# Nanobody swaps against a Bacillales zinc ribbon protein

The surface this nanobody covered was a patch of short strands and loops, mixing aromatic rings with acidic and polar side chains. It belongs to a Bacillales protein annotated as viral late gene transcription factor 3 zinc ribbon domain-containing protein, and the sequence may be just one domain.

Target: MKIVQVDDKVKIGDFEFYGHIAQKQWCSNCKANLVYYEEFDAYFCPECNEWTESKCSDPNCKYCPNRPYKPF

Starting nanobody: QVQLVETGGGLVQAGGSLRLSCAASGRTSSIRSMAWFRQAPGTEREFVALIRRSGRTDYADSVKGRFVISRDNDKNMAYLQMNSLKSEDTAIYYCGAALLALAPGYYYLEEFYYWGQGTQVTVSS

A model of the two together, with the target as the first chain:
């Protein structure tokens, strides 16, 4: 799977979003670099296609209620 | 370039409260996280609290329930409300700024490129 970052956008195949690839943060399961998805204010593992942060408990949060079950 | 200036430190009795402020200036649009660290004499600088630009927060276990970090993005300010202070909270408190949101467990000092000069908090018994 090719993952590239140009400026503040990340591209995974045809999927493109604002975020960054974290060079010093890794998935505990597969050791892939974590990727930050700015729209949902959360890191995920692109190999596992799983979020690595739980949703916050703030009922007024504008990020977590809209976060899909899988990143892509 | 970003400059950080901490204010609000001082002497307070145990059980008391203080509110620290951190003013950021310069190219502040690149900052994605602001955090408070503290350092007591003879110890390493330790994480206290972090707030992302989004408003999401995280805390060291030793301060959870007593300290509240907040942020005013329009004013480029971060605040640390410290309640129920204990003598073990005595330290120099430093404001740091990072260019990444930083995942839990990755609040290493190397991720914070900008630091203030610190403000002393002294808690007397």
């Amino acid at each position: 799977m090719k993952i590239v970052q140009v400026d503040d956008k990340v591209k995974i195949g045809d999927f493109e979003f604002y975020g960054h690839i974290a060079q010093k943060q890794w998935c505990s399961n597969c050791k892939a670099n974590l990727v930050y998805y700015e729209e949902f204010d959360a890191y995920f593992c692109p190999e596992c296609n799983e979020w690595t942060e739980s949703k916050c408990s703030d009922p007024n949060c504008k990020y977590c209620p809209n976060r899909p079950y899988k990143p892509f | 370039q970003v400059q950080l200036v901490e204010t609000g430190g001082g002497l307070v009795q145990a059980g008391g409260s203080l509110r620290l402020s951190c003013a950021a200036s310069g190219r502040t649009s690149s900052i994605r996280s602001m955090a408070w660290f503290r350092q007591a004499p003879g110890t390493e600088r330790e994480f206290v609290a972090l707030i992302r630009r989004s408003g999401r927060t995280d805390y060291a276990d030793s301060v959870k329930g007593r300290f509240v970090i907040s942020r005013d993005n329009d004013k480029n300010m971060a605040y640390l409300q410290m309640n129920s202070l204990k003598s073990e909270d005595t330290a120099i408190y430093y404001c740091g700024a990072a260019l990444l949101a930083l995942a839990p467990g990755y609040y290493y000092l190397e991720e914070f490129y900008y630091w203030g000069q610190g403000t002393q908090v002294t808690v007397s018994s």

Structures and outcomes alike were computed, not measured, with each effect resting on how a predicted interface scored. Numbering is sequential along each chain, without an antibody scheme.

At the start, the binder's CDR2 faced target D41, E53 and Y63, while its CDR3 lay across target H20, Y36, Y43 and the K24–W26 loop. Each round made swaps in the binder and compared the result with the reference, the best design so far.

## Round 1: L102I

Binder L102, in CDR3, hydrogen bonded to target Y43 through its backbone. With isoleucine, the design ranked about the same, and the reference stayed. I102 had no steady contact and CDR3 lost some contacts with the target's K24–W26 loop, but binder A101 took over the bond to Y43, perhaps compensating.

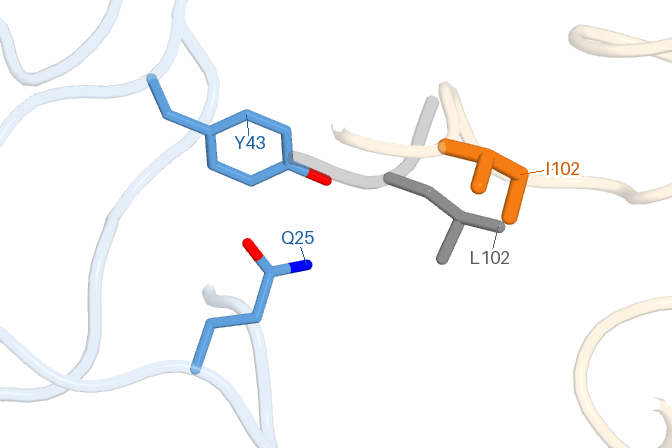
L102I beside target Q25 and Y43, with the old side chain gray, the new one orange and target residues blue. Dashes in these pictures mark polar contacts in a single prediction; some don't hold up in repeat predictions, and the text doesn't count them.

## Round 2: A101G and L102N

Binder A101 rested against target Y36, next to L102 and its bond to Y43. The pair underperformed in silico and was dropped. The model could not place this variant reliably. Both swaps removed hydrophobic surface and glycine adds flexibility, so either could have unsettled CDR3.

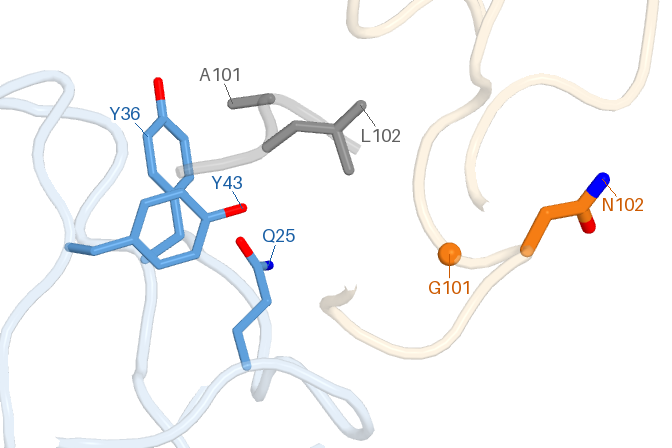
A101G and L102N laid onto the earlier pose, with target Q25, Y36 and Y43.

## Round 3: R56N

In CDR2, binder R56 formed a salt bridge with target E53 and a hydrogen bond to the backbone of target S54, though it also sat near the positive target R67. Asparagine was inferior by the score, gave no dependable pose and was discarded. A short, neutral side chain probably could not replace arginine's reach and charge.

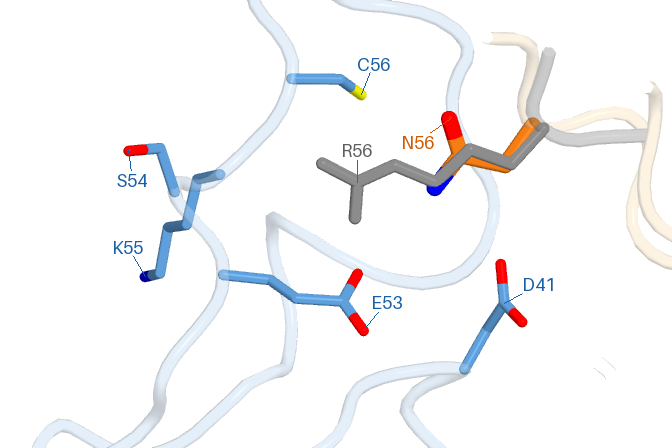
R56N near target D41, E53 and S54.

## Round 4: R56Y and L102F

Aromatic rings replaced binder R56, the partner of target E53, and L102, bonded to target Y43. The variant ranked worse and was set aside. Its pose was too uncertain to read. Losing the positive charge would fit round 3, but phenylalanine's bulk may also have mattered.

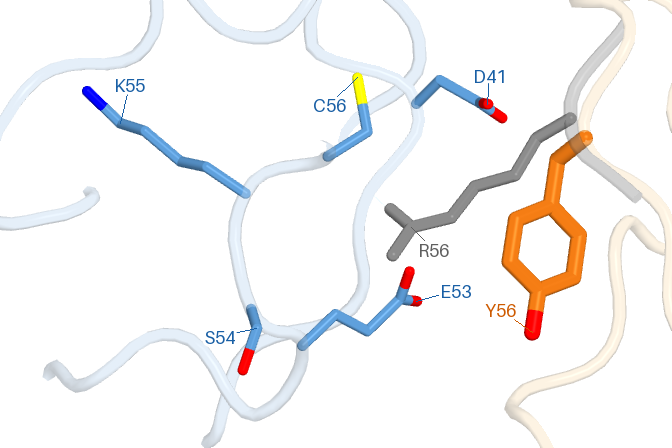
R56Y near target D41, E53 and S54.

## Round 5: S54T

Binder S54, in CDR2, hydrogen bonded to target D41 and packed against D41 and Y63. Threonine outperformed it in silico, making this the new reference.

T54 kept the same contacts. Elsewhere, binder R52 settled against target Y43, R56 packed against target E53 and A101 gained a backbone bond to target H20, while several other CDR3 contacts disappeared. Threonine retains the hydroxyl and adds a methyl, which may have filled the site better or steadied the loop.

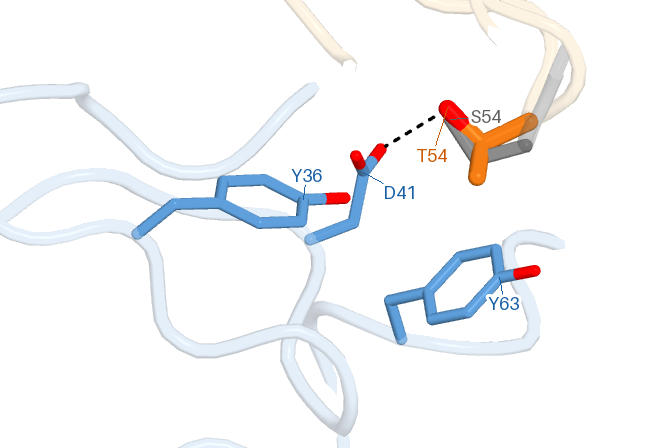
S54T with target Y36, D41 and Y63.

## Round 6: A103S, Y106Q and E110F

All three swaps fell in CDR3. In the reference, A103 lay against target Q25 and Y43 and bonded to Y43 through its backbone, Y106 made a backbone bond to Q25, and E110 formed a salt bridge with target K24.

The variant was far less likely to bind, by the model, and was dropped. No convincing pose emerged. A small nonpolar group, a ring and a charge went at once, so the blame could not be divided.

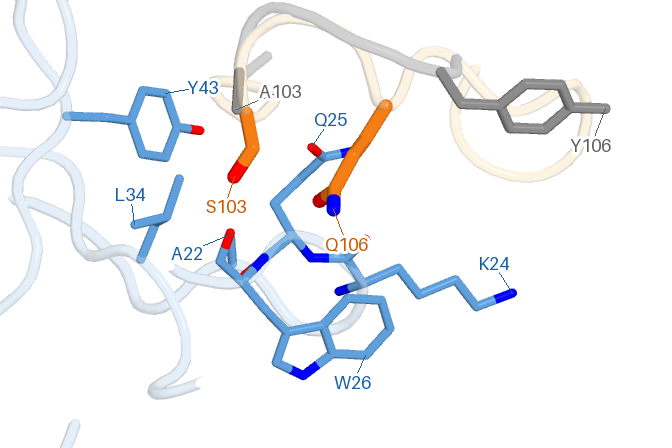
A103S and Y106Q laid onto the earlier pose, with target K24, Q25, W26 and Y43.

## Round 7: L102I

With T54 in place, binder L102 only grazed target Y43. Isoleucine ranked worse, leaving the reference unchanged. It grazed Y43 too, but the three contacts gained in round 5 vanished, while binder Y106 picked up packing on target Q25. The effect seemed indirect, perhaps through loop shape.

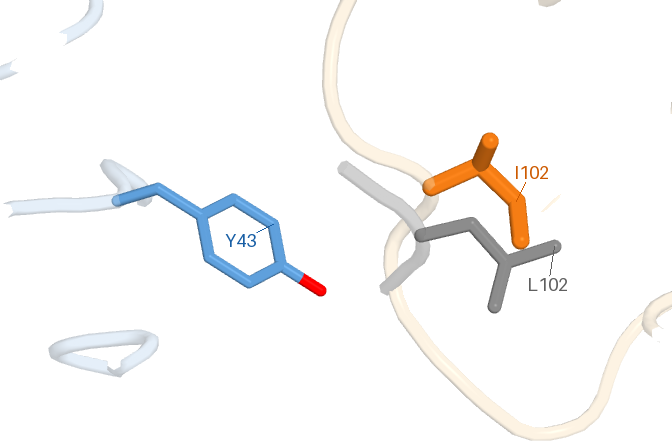
L102I beside target Y43.

## Round 8: R56K, P104I and Y108N

Binder R56 held its salt bridge to target E53. In CDR3, P104 also touched E53, and Y108 leaned on target K24. The combination underperformed in silico and was not kept.

K56 still reached E53 and the backbone of target S54, but without the salt bridge. I104 added a backbone bond to E53, N108 hardly met K24, and CDR3 lost backbone bonds to target H20 and Q25. Those losses plausibly outweighed the gain, though no swap was isolated.

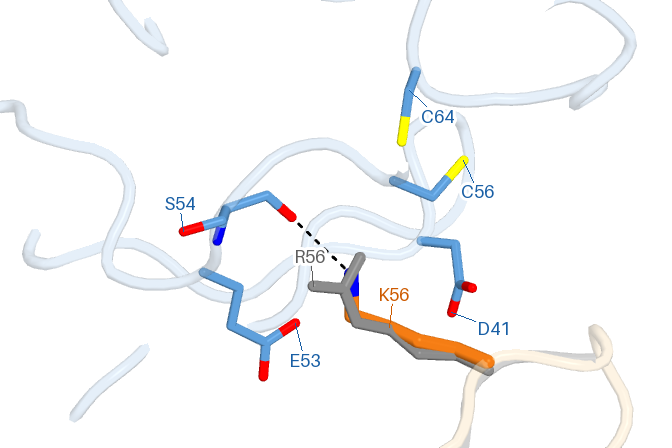
R56K with target D41, E53 and S54.

## Round 9: A101P and E111H

Binder A101 touched target Y36 and made backbone bonds to H20 and Y43. E111, further along CDR3, had no lasting partner. This pair was superior by the score and became the reference.

Proline, which has no backbone NH to donate, packed against H20 and Y36 without those bonds, and H111 reached target Q25. Binder L102 and A103 regained their backbone bonds to Y43 and Q25, though some other contacts lapsed. More surface against the target's rings or the new histidine contact could explain the gain.

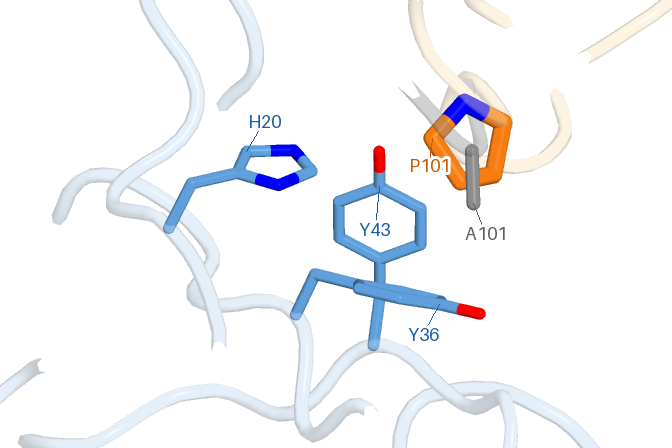
A101P among target H20, Y36 and Y43.

## Round 10: T54S

Binder T54, bonded to target D41 and resting on Y63, went back to serine. The model judged this less likely to bind, so threonine stayed. The contacts were unchanged and did not explain the drop, but the result agreed with round 5 that the methyl helped.

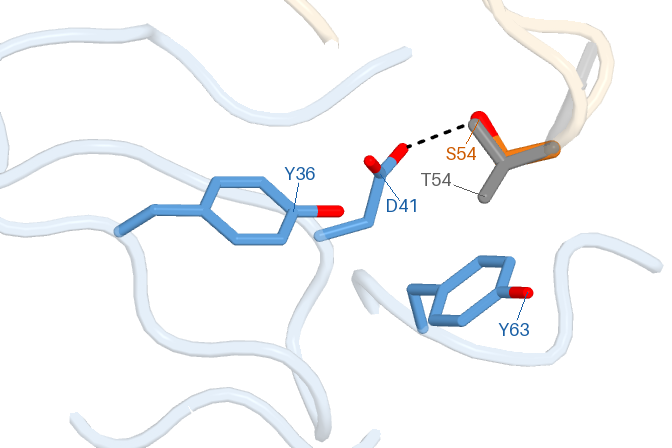
T54S with target Y36, D41 and Y63.

## Round 11: R32V

Binder R32, in CDR1, formed a salt bridge with E38 in a target helix. Valine was inferior by the score and was rejected. It found no stable partner, and binder L100 lost its packing on target H20. The cost may have come from either loss.

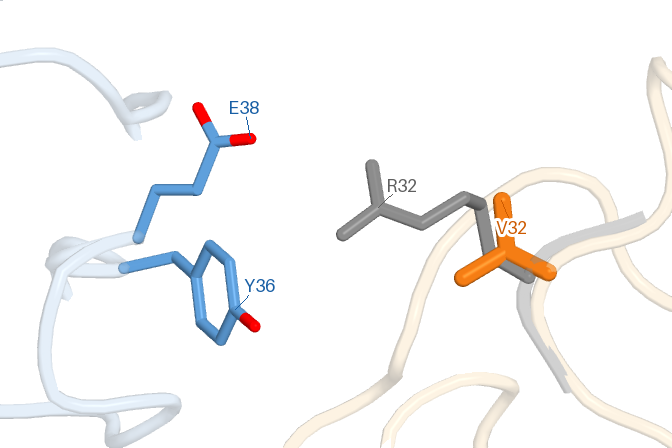
R32V near target Y36 and E38.

## Round 12: R52K, T54S and L100P

Binder R52, in CDR2, formed salt bridges with target D41 and E53 and bonded to the D41 backbone. T54 also held D41, and L100, in CDR3, lay on target H20.

This variant ranked far worse and went no further. The model found no trustworthy pose. T54S was already unfavorable alone; in addition, lysine probably spans two acids less well than arginine, and proline may have distorted CDR3.

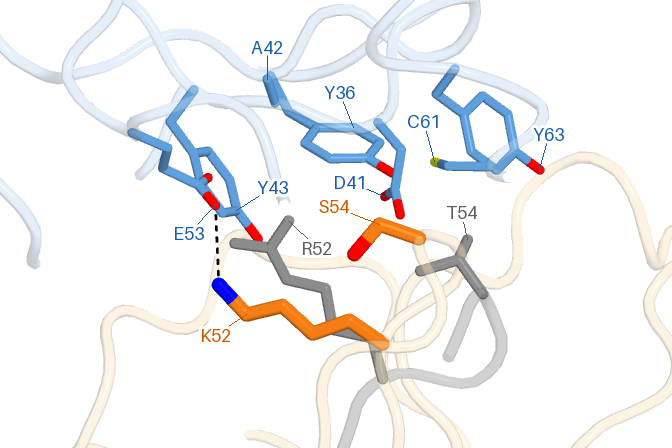
R52K and T54S with target D41, Y43, E53 and Y63.

## Round 13: R32K and L102I

Binder R32 paired with target E38, and L102 made its backbone bond to target Y43. The double swap was about level by the score, so the reference stood.

K32 made no steady contact, I102 brushed target Q25 and Y43, and the backbone bond to Y43 moved to binder P101. Either the E38 salt bridge was dispensable with a positive charge still nearby, or isoleucine offset its loss.

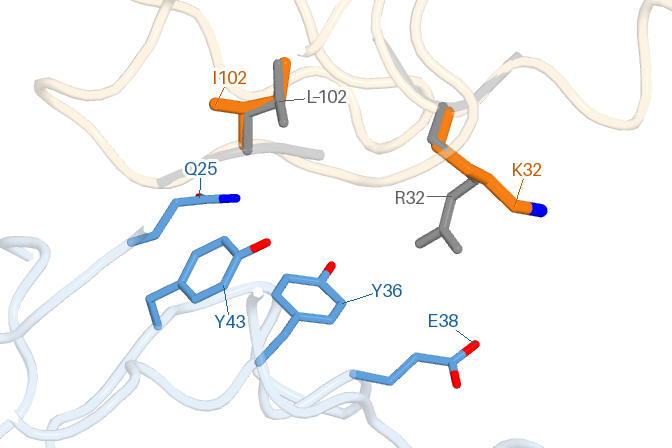
L102I and R32K with target Q25, Y36, E38 and Y43.

## Round 14: S33D, P101V and Y113D

Binder P101 packed against target H20 and Y36, while S33 in CDR1 and Y113 in CDR3 had no consistent contact. The trio outperformed the reference in silico and replaced it.

V101 kept the Y36 packing and made backbone bonds to H20 and Y43, while binder L102 lost its own to Y43. Valine offers both nonpolar bulk and a backbone NH, an appealing explanation. Neither aspartate steadily touched the target, but indirect contributions could not be excluded.

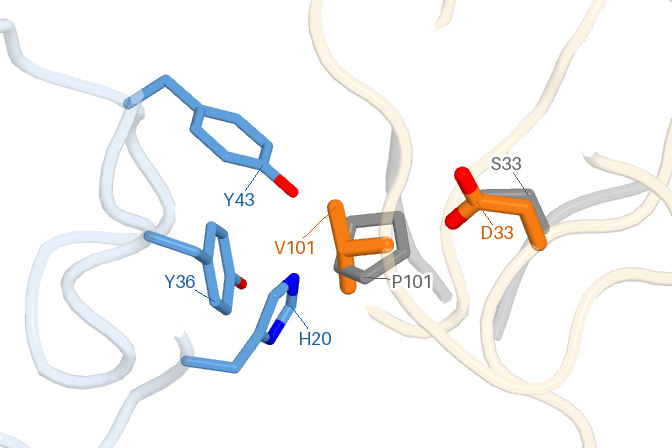
P101V and S33D, with target H20, Y36 and Y43.

## Round 15: L102I

Next to V101, binder L102 made only glancing contact with target Q25 and Y43. Isoleucine made the design more likely to bind, by the model, and entered the reference.

Its own contacts stayed marginal, but V101 now packed against Y43. The branched side chain may have positioned its neighbor. Since this swap had been neutral in round 1 and unfavorable in round 7, its value apparently depended on the surrounding sequence.

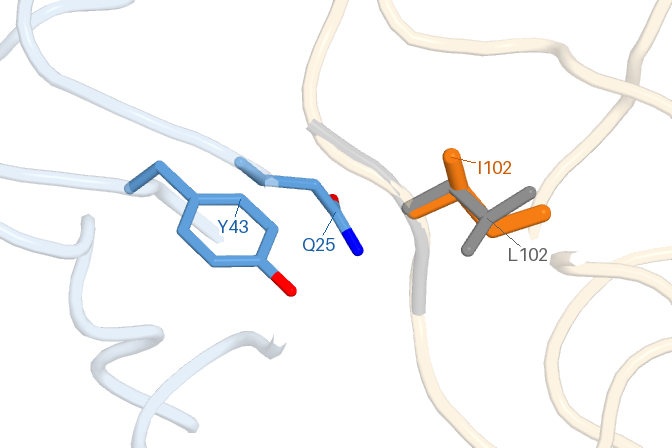
L102I beside target Q25 and Y43.

## Round 16: R56H and I102L

Binder R56 engaged target E53 and the target S54 backbone, while I102 skimmed target Q25 and Y43. The pair was far inferior by the score and was discarded.

H56 scarcely reached target D41 or E53, and L102 still only skimmed its partners, with binder V101 no longer packed against Y43. Histidine is shorter than arginine and mostly neutral, which likely added to the cost of undoing round 15.

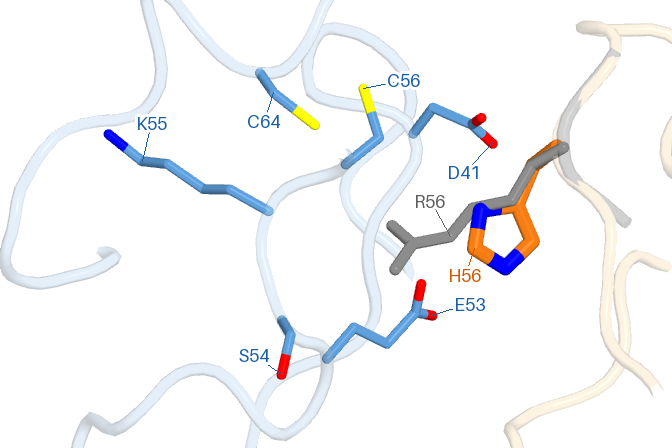
R56H near target D41, E53 and S54.

## Round 17: T54S and I102L

These swaps restored the starting residues at binder T54, which held target D41 and Y63, and I102, at the edge of target Q25 and Y43. The variant ranked worse, and the reference held. Serine kept the hydrogen bond to D41 but stopped packing against it, and binder V101 again lost its packing on Y43. Both reversals probably contributed.

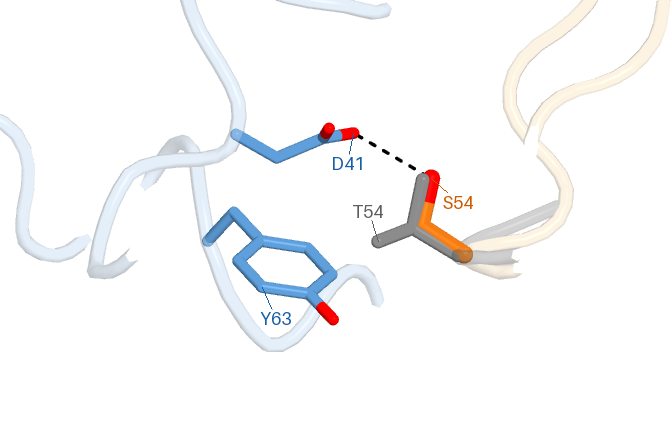
T54S with target D41 and Y63.

## Round 18: Y106I

Binder Y106 spread across target K24, Q25 and W26 and hydrogen bonded to the W26 backbone. Isoleucine underperformed in silico and was not adopted. It made only faint contact with Q25, although binder H111 gained a bond to the backbone of target Q23. This loop seemed to suit a broad ring with a polar tip.

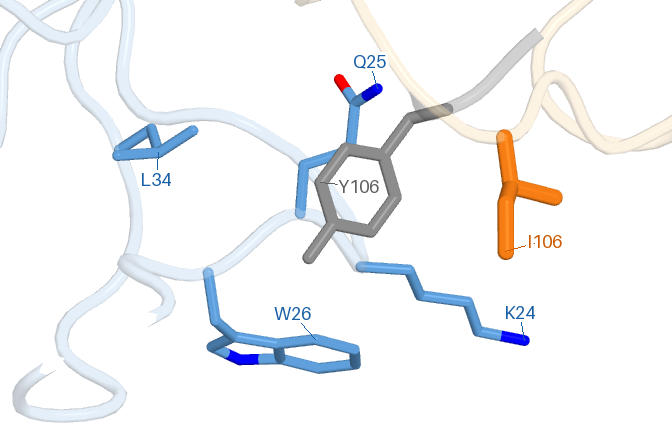
Y106I beside target K24, Q25, W26 and L34.

## The resulting design

The best design came from round 15 and carried S33D, S54T, A101V, L102I, E111H and Y113D. It ranked far better than the start, with a confidently predicted interface.

Final nanobody: QVQLVETGGGLVQAGGSLRLSCAASGRTSSIRDMAWFRQAPGTEREFVALIRRTGRTDYADSVKGRFVISRDNDKNMAYLQMNSLKSEDTAIYYCGAALLVIAPGYYYLEHFDYWGQGTQVTVSS

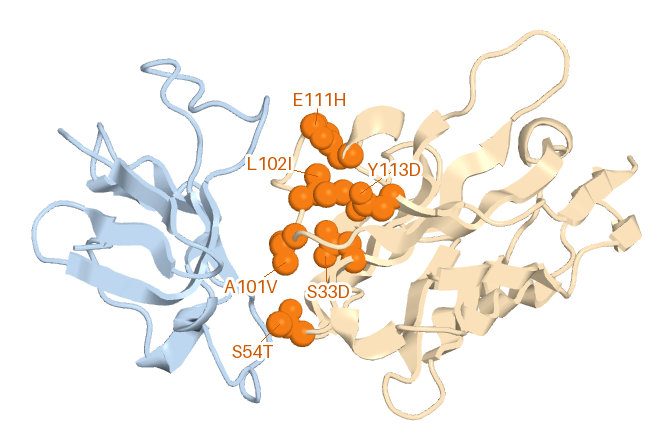
The final complex, with the target pale blue, the binder pale orange and side chains that differ from the start as orange spheres.

## What this target wants

At the target's acidic D41 and E53, the predictions favor arginines at binder 52 and 56, with threonine at 54 against D41 and Y63. Evidence was firmer for R56, since R52 changed only alongside other swaps. Arginine at binder 32 suited target E38, although lysine was tolerated together with L102I.

Against target H20, Y36 and Y43, they favor a nonpolar CDR3 stretch with backbone available for hydrogen bonds: L100, V101, A103 and, in that setting, I102. Binder P104 rested on target E53, Y106 covered the target's K24–W26 loop, and H111 met Q25. The individual worth of H111, D33 and D113 remained unknown.

The predictions argue against replacing binder R56, trimming T54 to serine, putting valine at 32 or removing the ring at 106. Making CDR3 more polar or flexible at 101–103 also looked risky, though it was only tried in combinations.